# Reading a minibinder's interface with a DUF4873 protein

The starting design is a 68-residue minibinder that lays two helices against a DUF4873 domain-containing protein from Pseudonocardia.

Target sequence: MDEDDYAGPATVEVAGRELAVWARMVAVFEPTDGQTHWSGRLNSDHTLHELLDGSSTEITLRTTDGRATGKIGDPDPWGRYRVTGTGHPPFPPAPFPPAPVPLS

Starting design: QRLSRWKRRIFLFEMRETIEEFMKYVRRKLAALAAGDGVSAEEVEREIREALKQFLLFNMKIPLRYFQ

Helix 1 crosses the target's strands with Trp6, Ile10 and Phe13, while helix 2 meets the loop around target Pro77 and Trp78. Residues belong to the binder unless marked as the target's. All structures and binding effects are computed, not measured, and may be mistaken. Each candidate modifies, and is compared with, the incumbent, the best design so far.

## Around target Trp78

What happens with leucine in place of Ser4, arginine in place of Glu20, glycine in place of Glu21 and tyrosine in place of Phe22? Ser4 grazes target Glu30, Glu20 has no steady partner, Glu21 pairs with target Arg80, and both Glu21 and Phe22 touch target Trp78.

Predicted binding is stronger, and this candidate becomes the incumbent. Leu4 rests against target Glu30 and Thr32, Arg20 meets target Arg24 despite their like charges, and Tyr22 retains target Trp78. Added packing may outweigh the salt bridge that Gly21 gives up.

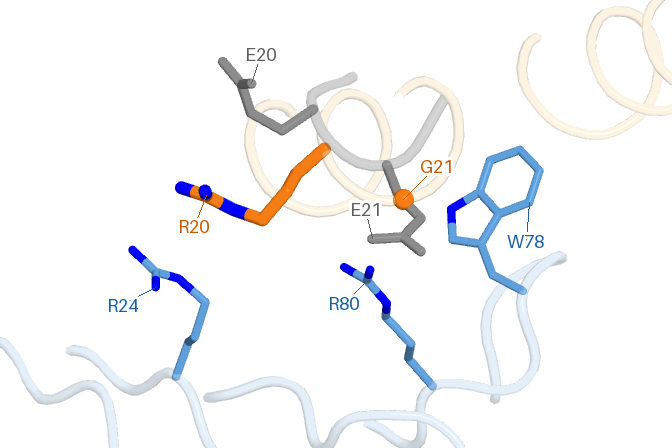
Gly21 and Arg20 are shown near target Arg24, Trp78 and Arg80, with old side chains gray, new ones orange and target residues blue. The close-ups each come from a single predicted structure, whose polar contacts are dashed; the text goes by what most predictions agree on, which may be fewer bonds.

What follows from leucine in place of both Arg5 and Phe55, histidine in place of Phe58 and arginine in place of Leu64? The first three contact target Asp2, Trp78 and Pro77 respectively; Leu64 has no regular partner.

This candidate is expected to be a weaker binder. Leu55 and His58 preserve their loop contacts, but Leu5 cannot pair with target Asp2, which may contribute.

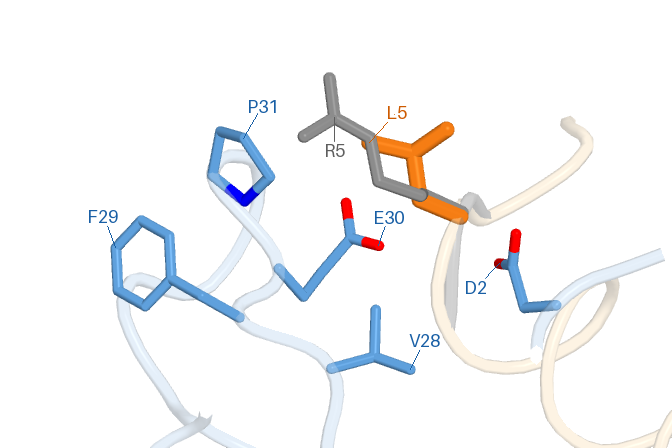
Leucine replaces Arg5 near target Asp2, Val28 and Glu30.

How does the design fare with valine in place of Thr18 and leucine in place of Phe55? Both originals meet target Trp78, Thr18 through a backbone hydrogen bond.

The pair is expected to reduce affinity. Both replacements touch target Trp78, but the hydrogen bond disappears, as do distant salt bridges to target Asp2 and Glu3, possibly explaining the decline.

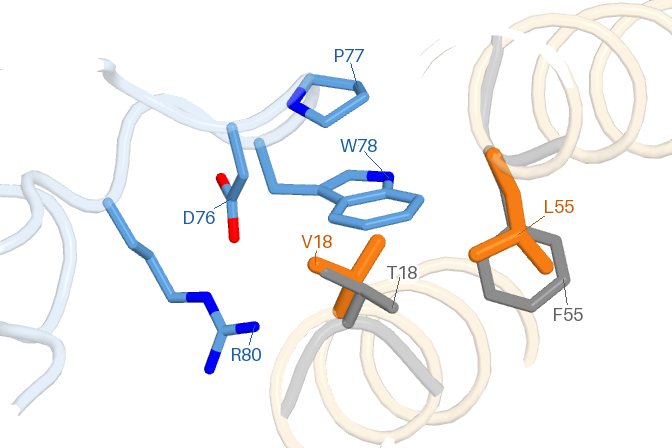
Valine replaces Thr18 and leucine replaces Phe55 beside target Trp78.

## The strands and their charged borders

What comes of tyrosine in place of both Arg9 and Phe13, with leucine in place of both Thr18 and Phe58? Arg9 pairs with target Glu3, Phe13 covers target Val26 and Gly40, and the others meet the target's Trp78 loop.

Predicted binding is far weaker. Tyr13 gains hydrogen bonds but leaves target Gly40, Tyr9 loses the salt bridge, and Leu58 loses target Pro77. The new polar contacts apparently cannot compensate.

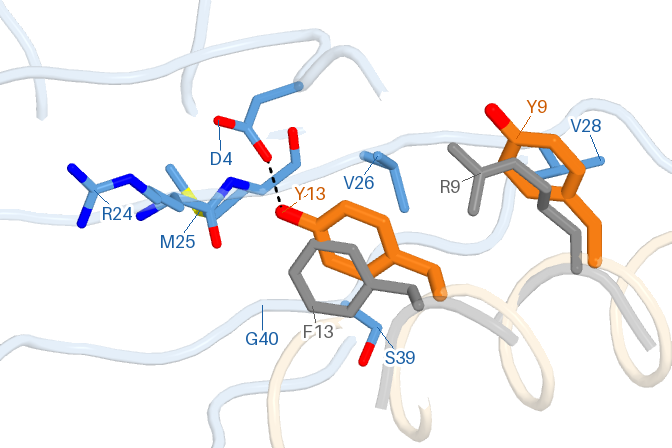
Tyrosines replace Phe13 and Arg9 near target Asp4, Val26 and Val28.

What about methionine in place of Arg9 and valine in place of Arg65? These arginines pair with target Glu3 and Asp74 respectively.

The change is predicted to be very harmful, and no reliable bound arrangement emerges. Removing the partners of two target acids is a plausible cause.

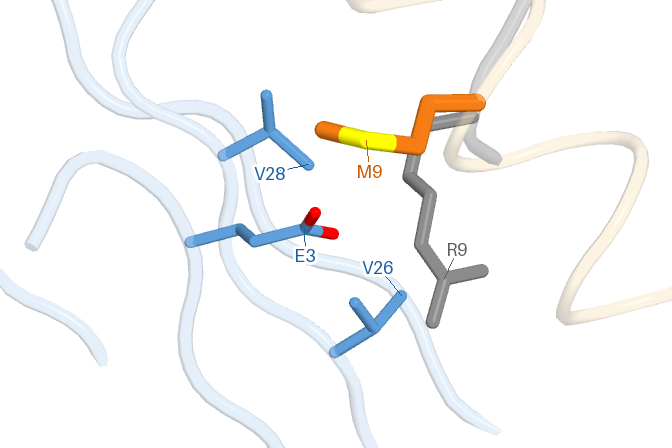
Methionine replaces Arg9 near target Glu3, overlaid on the incumbent's pose.

How does binding respond to phenylalanine in place of Trp6, histidine in place of Tyr22, phenylalanine in place of Lys24 and glutamine in place of Tyr66? In order, the originals neighbor target His37, Trp78, Arg80 and Arg82.

The candidate is expected to be a much weaker binder. Its placement is uncertain, so contacts cannot explain why.

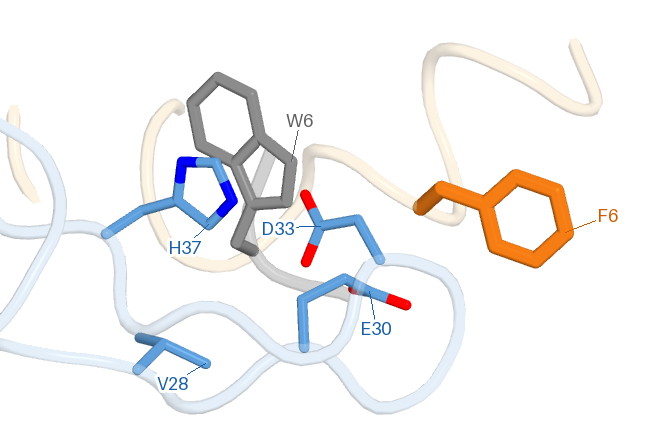
Phenylalanine replaces Trp6 near target Val28 and His37, overlaid on the incumbent's pose.

What results from phenylalanine in place of Trp6 and glutamate in place of Arg20? Trp6 nestles among target Val28, Glu30 and His37, while Arg20 touches target Arg24.

Predicted binding is much weaker. Phe6 shifts to target Pro31, and Glu20 finds no lasting partner. The smaller ring probably fills tryptophan's site poorly, though its effect is not isolated.

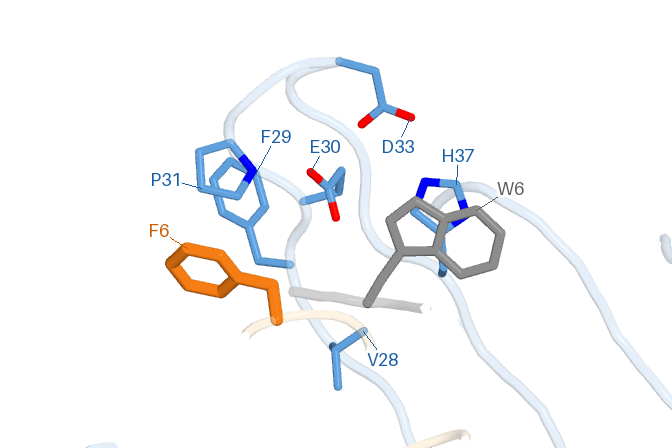
Phenylalanine replaces Trp6 near target Val28, Pro31 and His37.

What is the effect of phenylalanine in place of Leu4, glutamate in place of Arg5, arginine in place of Glu17 and methionine in place of Phe58? The originals contact target Thr32, Asp2, Arg41 and Pro77 respectively.

The set is expected to reduce affinity sharply, leaving no dependable pose. Both charge reversals could bring like charges together.

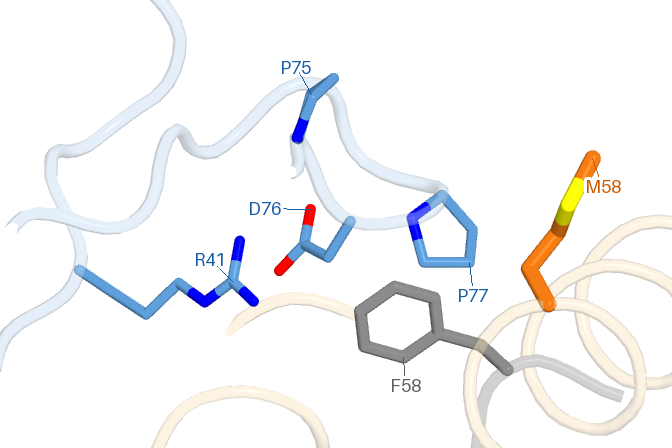
Methionine replaces Phe58 near target Asp76 and Pro77, overlaid on the incumbent's pose.

How does a candidate do with methionine in place of Phe13, glutamine in place of Arg20, histidine in place of Tyr22 and lysine in place of Arg65? Their respective partners include target Val26, Arg24, Trp78 and Asp74.

Predicted binding is far weaker, with the complex unresolved. Shape may matter here, since methionine preserves hydrophobicity and lysine preserves charge.

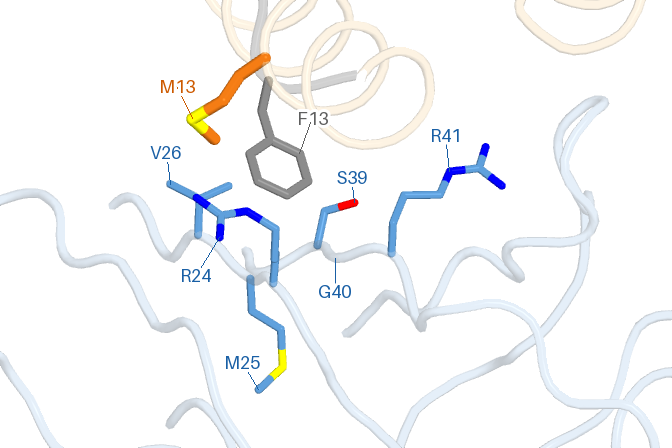
Methionine replaces Phe13 near target Val26 and Gly40, overlaid on the incumbent's pose.

What happens with aspartate in place of Phe13 and phenylalanine in place of Tyr22? Phe13 lies over target Met25, Val26 and Gly40, and Tyr22 against target Trp78.

This is predicted to be very harmful, and the binder cannot be placed reliably. Burying a small acid on that largely nonpolar patch is probably costly.

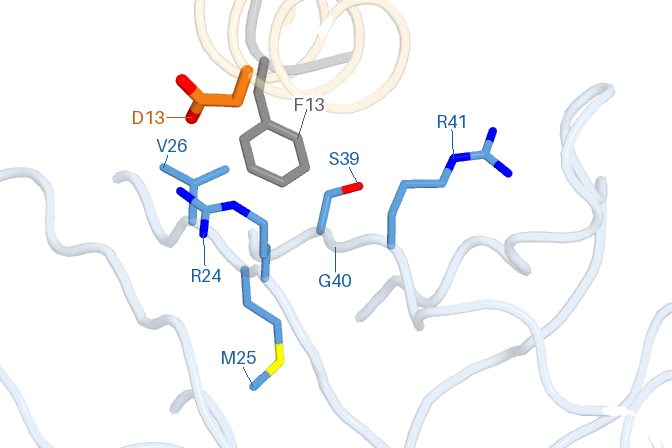
Aspartate replaces Phe13 near target Met25 and Val26, overlaid on the incumbent's pose.

## The target's acidic tip and arginine patch

What follows from isoleucine in place of Arg9, glutamate in place of Lys24, tryptophan in place of Tyr25 and glutamine in place of Phe58? The originals sit by target Glu3, Arg80, Trp78 and Pro77 respectively.

A far weaker binder is expected, with no trustworthy pose. Lost charge pairing and ring packing may outweigh any relief of repulsion near target Arg80.

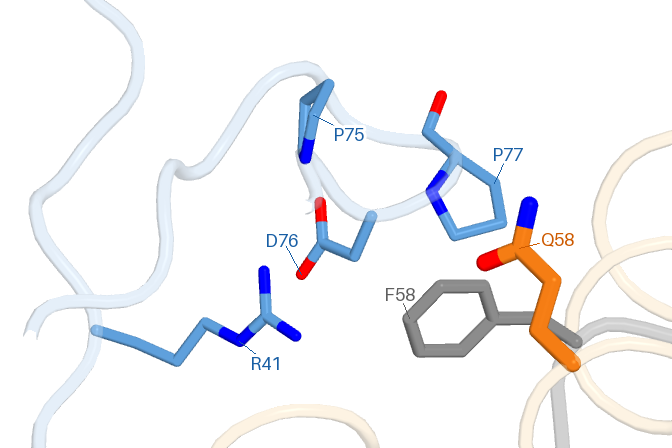
Glutamine replaces Phe58 near target Asp76 and Pro77, overlaid on the incumbent's pose.

What about tryptophan in place of Arg5, serine in place of Arg9, aspartate in place of Lys24 and phenylalanine in place of Tyr25? The arginines pair with target Asp2 and Glu3; the others neighbor target Arg80 and Trp78.

Predicted binding is weaker. Ser9 still touches target Val28 and Phe25 target Trp78, but both salt bridges vanish. They appear useful, although a pose survives without them.

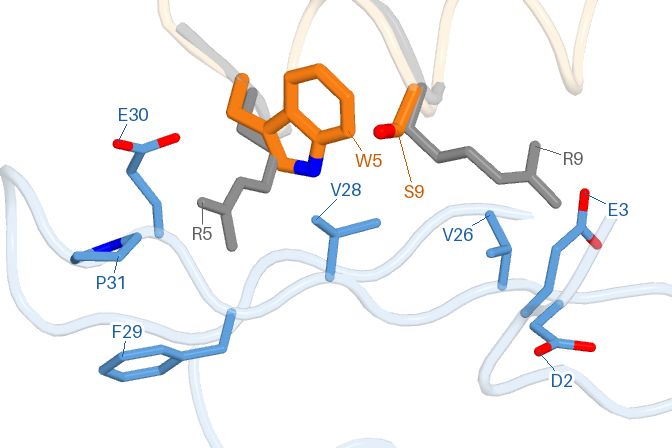
Tryptophan replaces Arg5 and serine replaces Arg9 near target Asp2, Glu3 and Val28.

How does binding respond to lysine in place of Glu14 and methionine in place of Phe55? Glu14 bridges target Arg41 and Arg82, while Phe55 leans on target Trp78.

The pair is expected to reduce affinity greatly, and the docking is uncertain. Lysine would likely repel both arginines.

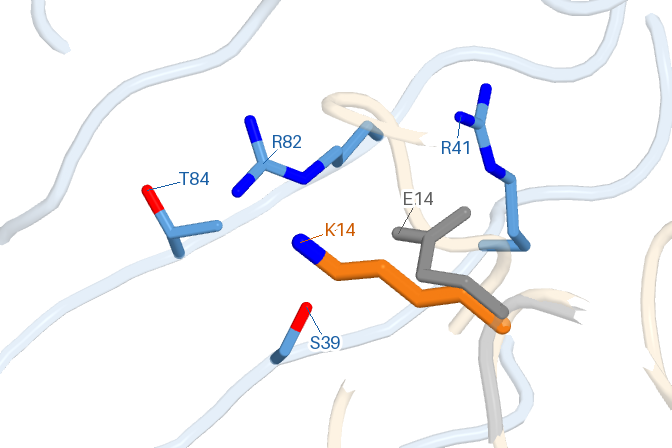
Lysine replaces Glu14 near target Arg41 and Arg82, overlaid on the incumbent's pose.

What comes of leucine in place of Arg5, glutamine in place of Ile10, methionine in place of Phe13 and phenylalanine in place of Tyr25? The originals meet target Asp2, His37, Val26 and Trp78 respectively.

These substitutions are predicted to be very harmful, yielding no credible complex. Disturbing hydrophobic residues on successive helical turns may loosen the fit against the strands.

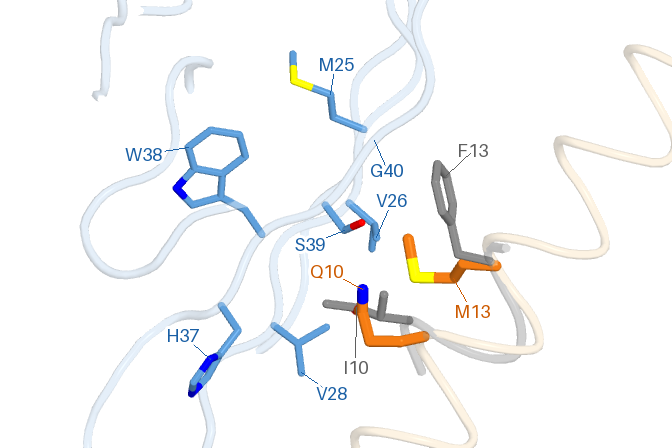
Methionine replaces Phe13 and glutamine replaces Ile10 near target Val26 and His37, overlaid on the incumbent's pose.

## The loop and neighboring strands

What results from tryptophan in place of Gly21 and histidine in place of Arg65? Gly21 only brushes target Trp78 and Arg80; Arg65 pairs with target Asp74.

Predicted binding is much weaker. Trp21 reaches target Asn43, Trp78 and Arg80, and His65 hydrogen-bonds to target Arg82, but the salt bridge goes. Contacts lost along helix 1 suggest the added bulk displaces it.

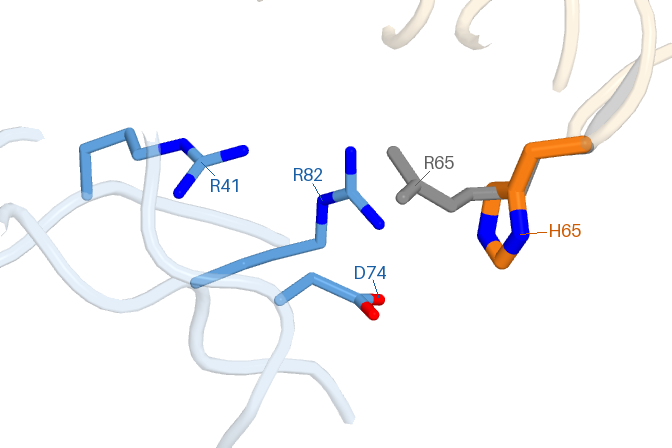
Histidine replaces Arg65 near target Arg41, Asp74 and Arg82.

How does the design fare with glutamine in place of Glu17, tryptophan in place of Tyr22, phenylalanine in place of Tyr25 and leucine in place of Phe58? Glu17 touches target Arg24 and Arg41, both tyrosines target Trp78, and Phe58 target Asp76 and Pro77.

It is expected to be a much weaker binder. Gln17 hydrogen-bonds to target Asp4 and both rings retain target Trp78, but Leu58 merely skims target Pro75. Reduced loop packing and the missing negative charge may both contribute.

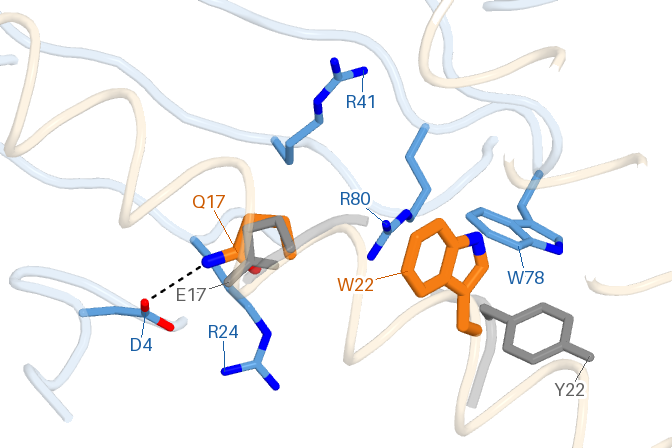
Glutamine replaces Glu17 and tryptophan replaces Tyr22 near target Arg24, Arg41 and Trp78.

What is the effect of valine in place of Arg9, proline in place of Ile10, glutamine in place of Glu14 and arginine in place of Tyr22? Their respective partners include target Glu3, His37, Arg82 and Trp78.

Predicted binding is far weaker, without a settled pose. Proline probably disrupts helix 1, compounding the removal of two salt-bridging residues.

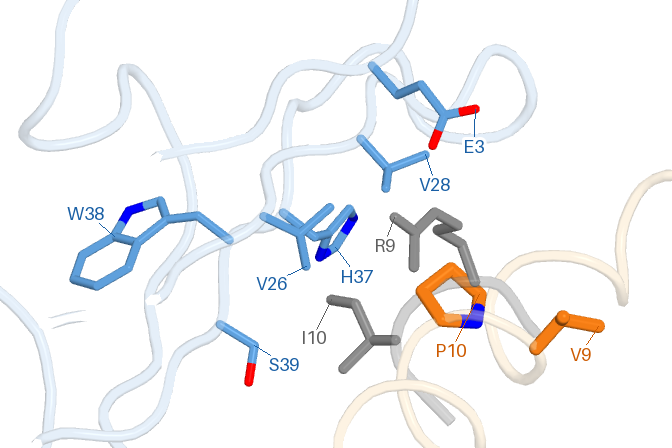
Valine replaces Arg9 and proline replaces Ile10 near target Glu3 and His37, overlaid on the incumbent's pose.

What follows from aspartate in place of Arg5, histidine in place of Arg20, phenylalanine in place of Gln54 and glutamate in place of Tyr66? The originals contact target Asp2, Arg24, Pro77 and Arg82 respectively.

The combination is predicted to be very harmful. Its geometry is unreliable, though Asp5 could repel target Asp2.

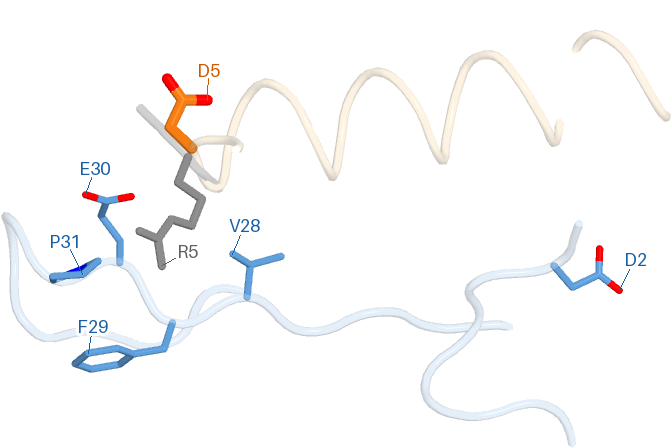
Aspartate replaces Arg5 near target Asp2 and Glu30.

What happens with glycine in place of Ala51 and leucine in place of Phe55? Ala51 grazes target Trp78, and Phe55 rests against it.

The pair is expected to enhance affinity and is carried forward. Leu55 retains target Trp78, Phe58 gains target Pro75 and Ile10 regains target Trp38, although Glu14 loses its bridge to target Arg41. Smaller residues may let the loop settle closer. Leu55 also appears in two candidates predicted to be weaker, so it cannot take sole credit.

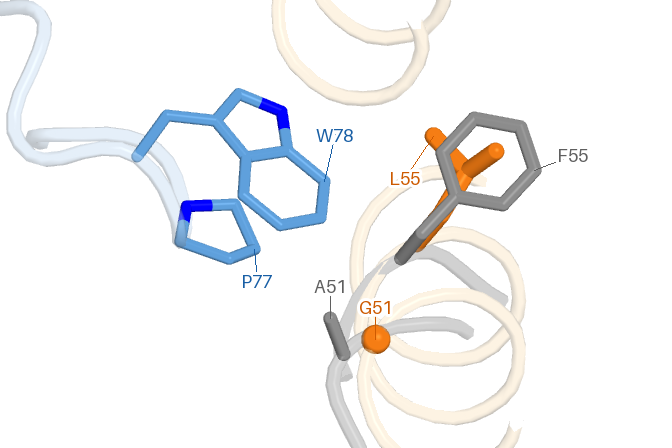
Leucine replaces Phe55 and glycine replaces Ala51 beside target Pro77 and Trp78.

## The whole interface

The best design overall carries Leu4, Arg20, Gly21, Tyr22, Gly51 and Leu55. Its interface is modelled with confidence, and its predicted binding is stronger than the starting design's.

Final sequence: QRLLRWKRRIFLFEMRETIRGYMKYVRRKLAALAAGDGVSAEEVEREIREGLKQLLLFNMKIPLRYFQ

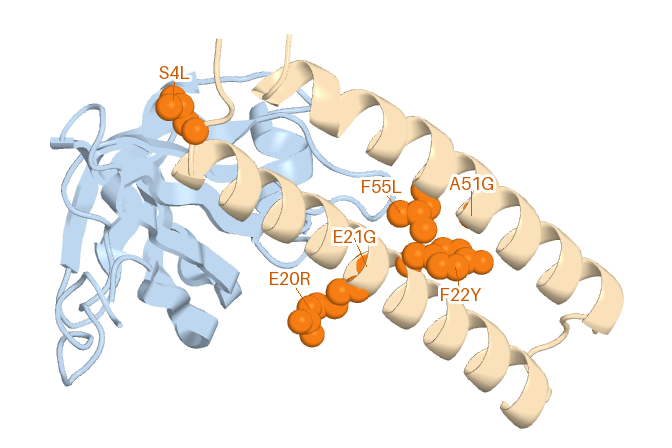
The final complex shows the target in pale blue, the binder in pale orange and side chains changed from the start as orange spheres.

Because substitutions always come in groups, each position's preference is an inference. The predictions favor hydrophobic Trp6, Ile10 and Phe13 on the strands, tyrosines at 22 and 25 around target Trp78, and Phe58 against target Pro77. They also favor matched charges: Arg5, Arg9 and Arg65 facing target acids, and Glu14 and Glu17 facing target arginines. Near target Trp78, glycines at 21 and 51 with leucine at 55 appear to suit the loop. The predictions discourage reversing those charges, replacing the rings at 6, 13 or 58, adding bulk at 21 and putting proline in helix 1.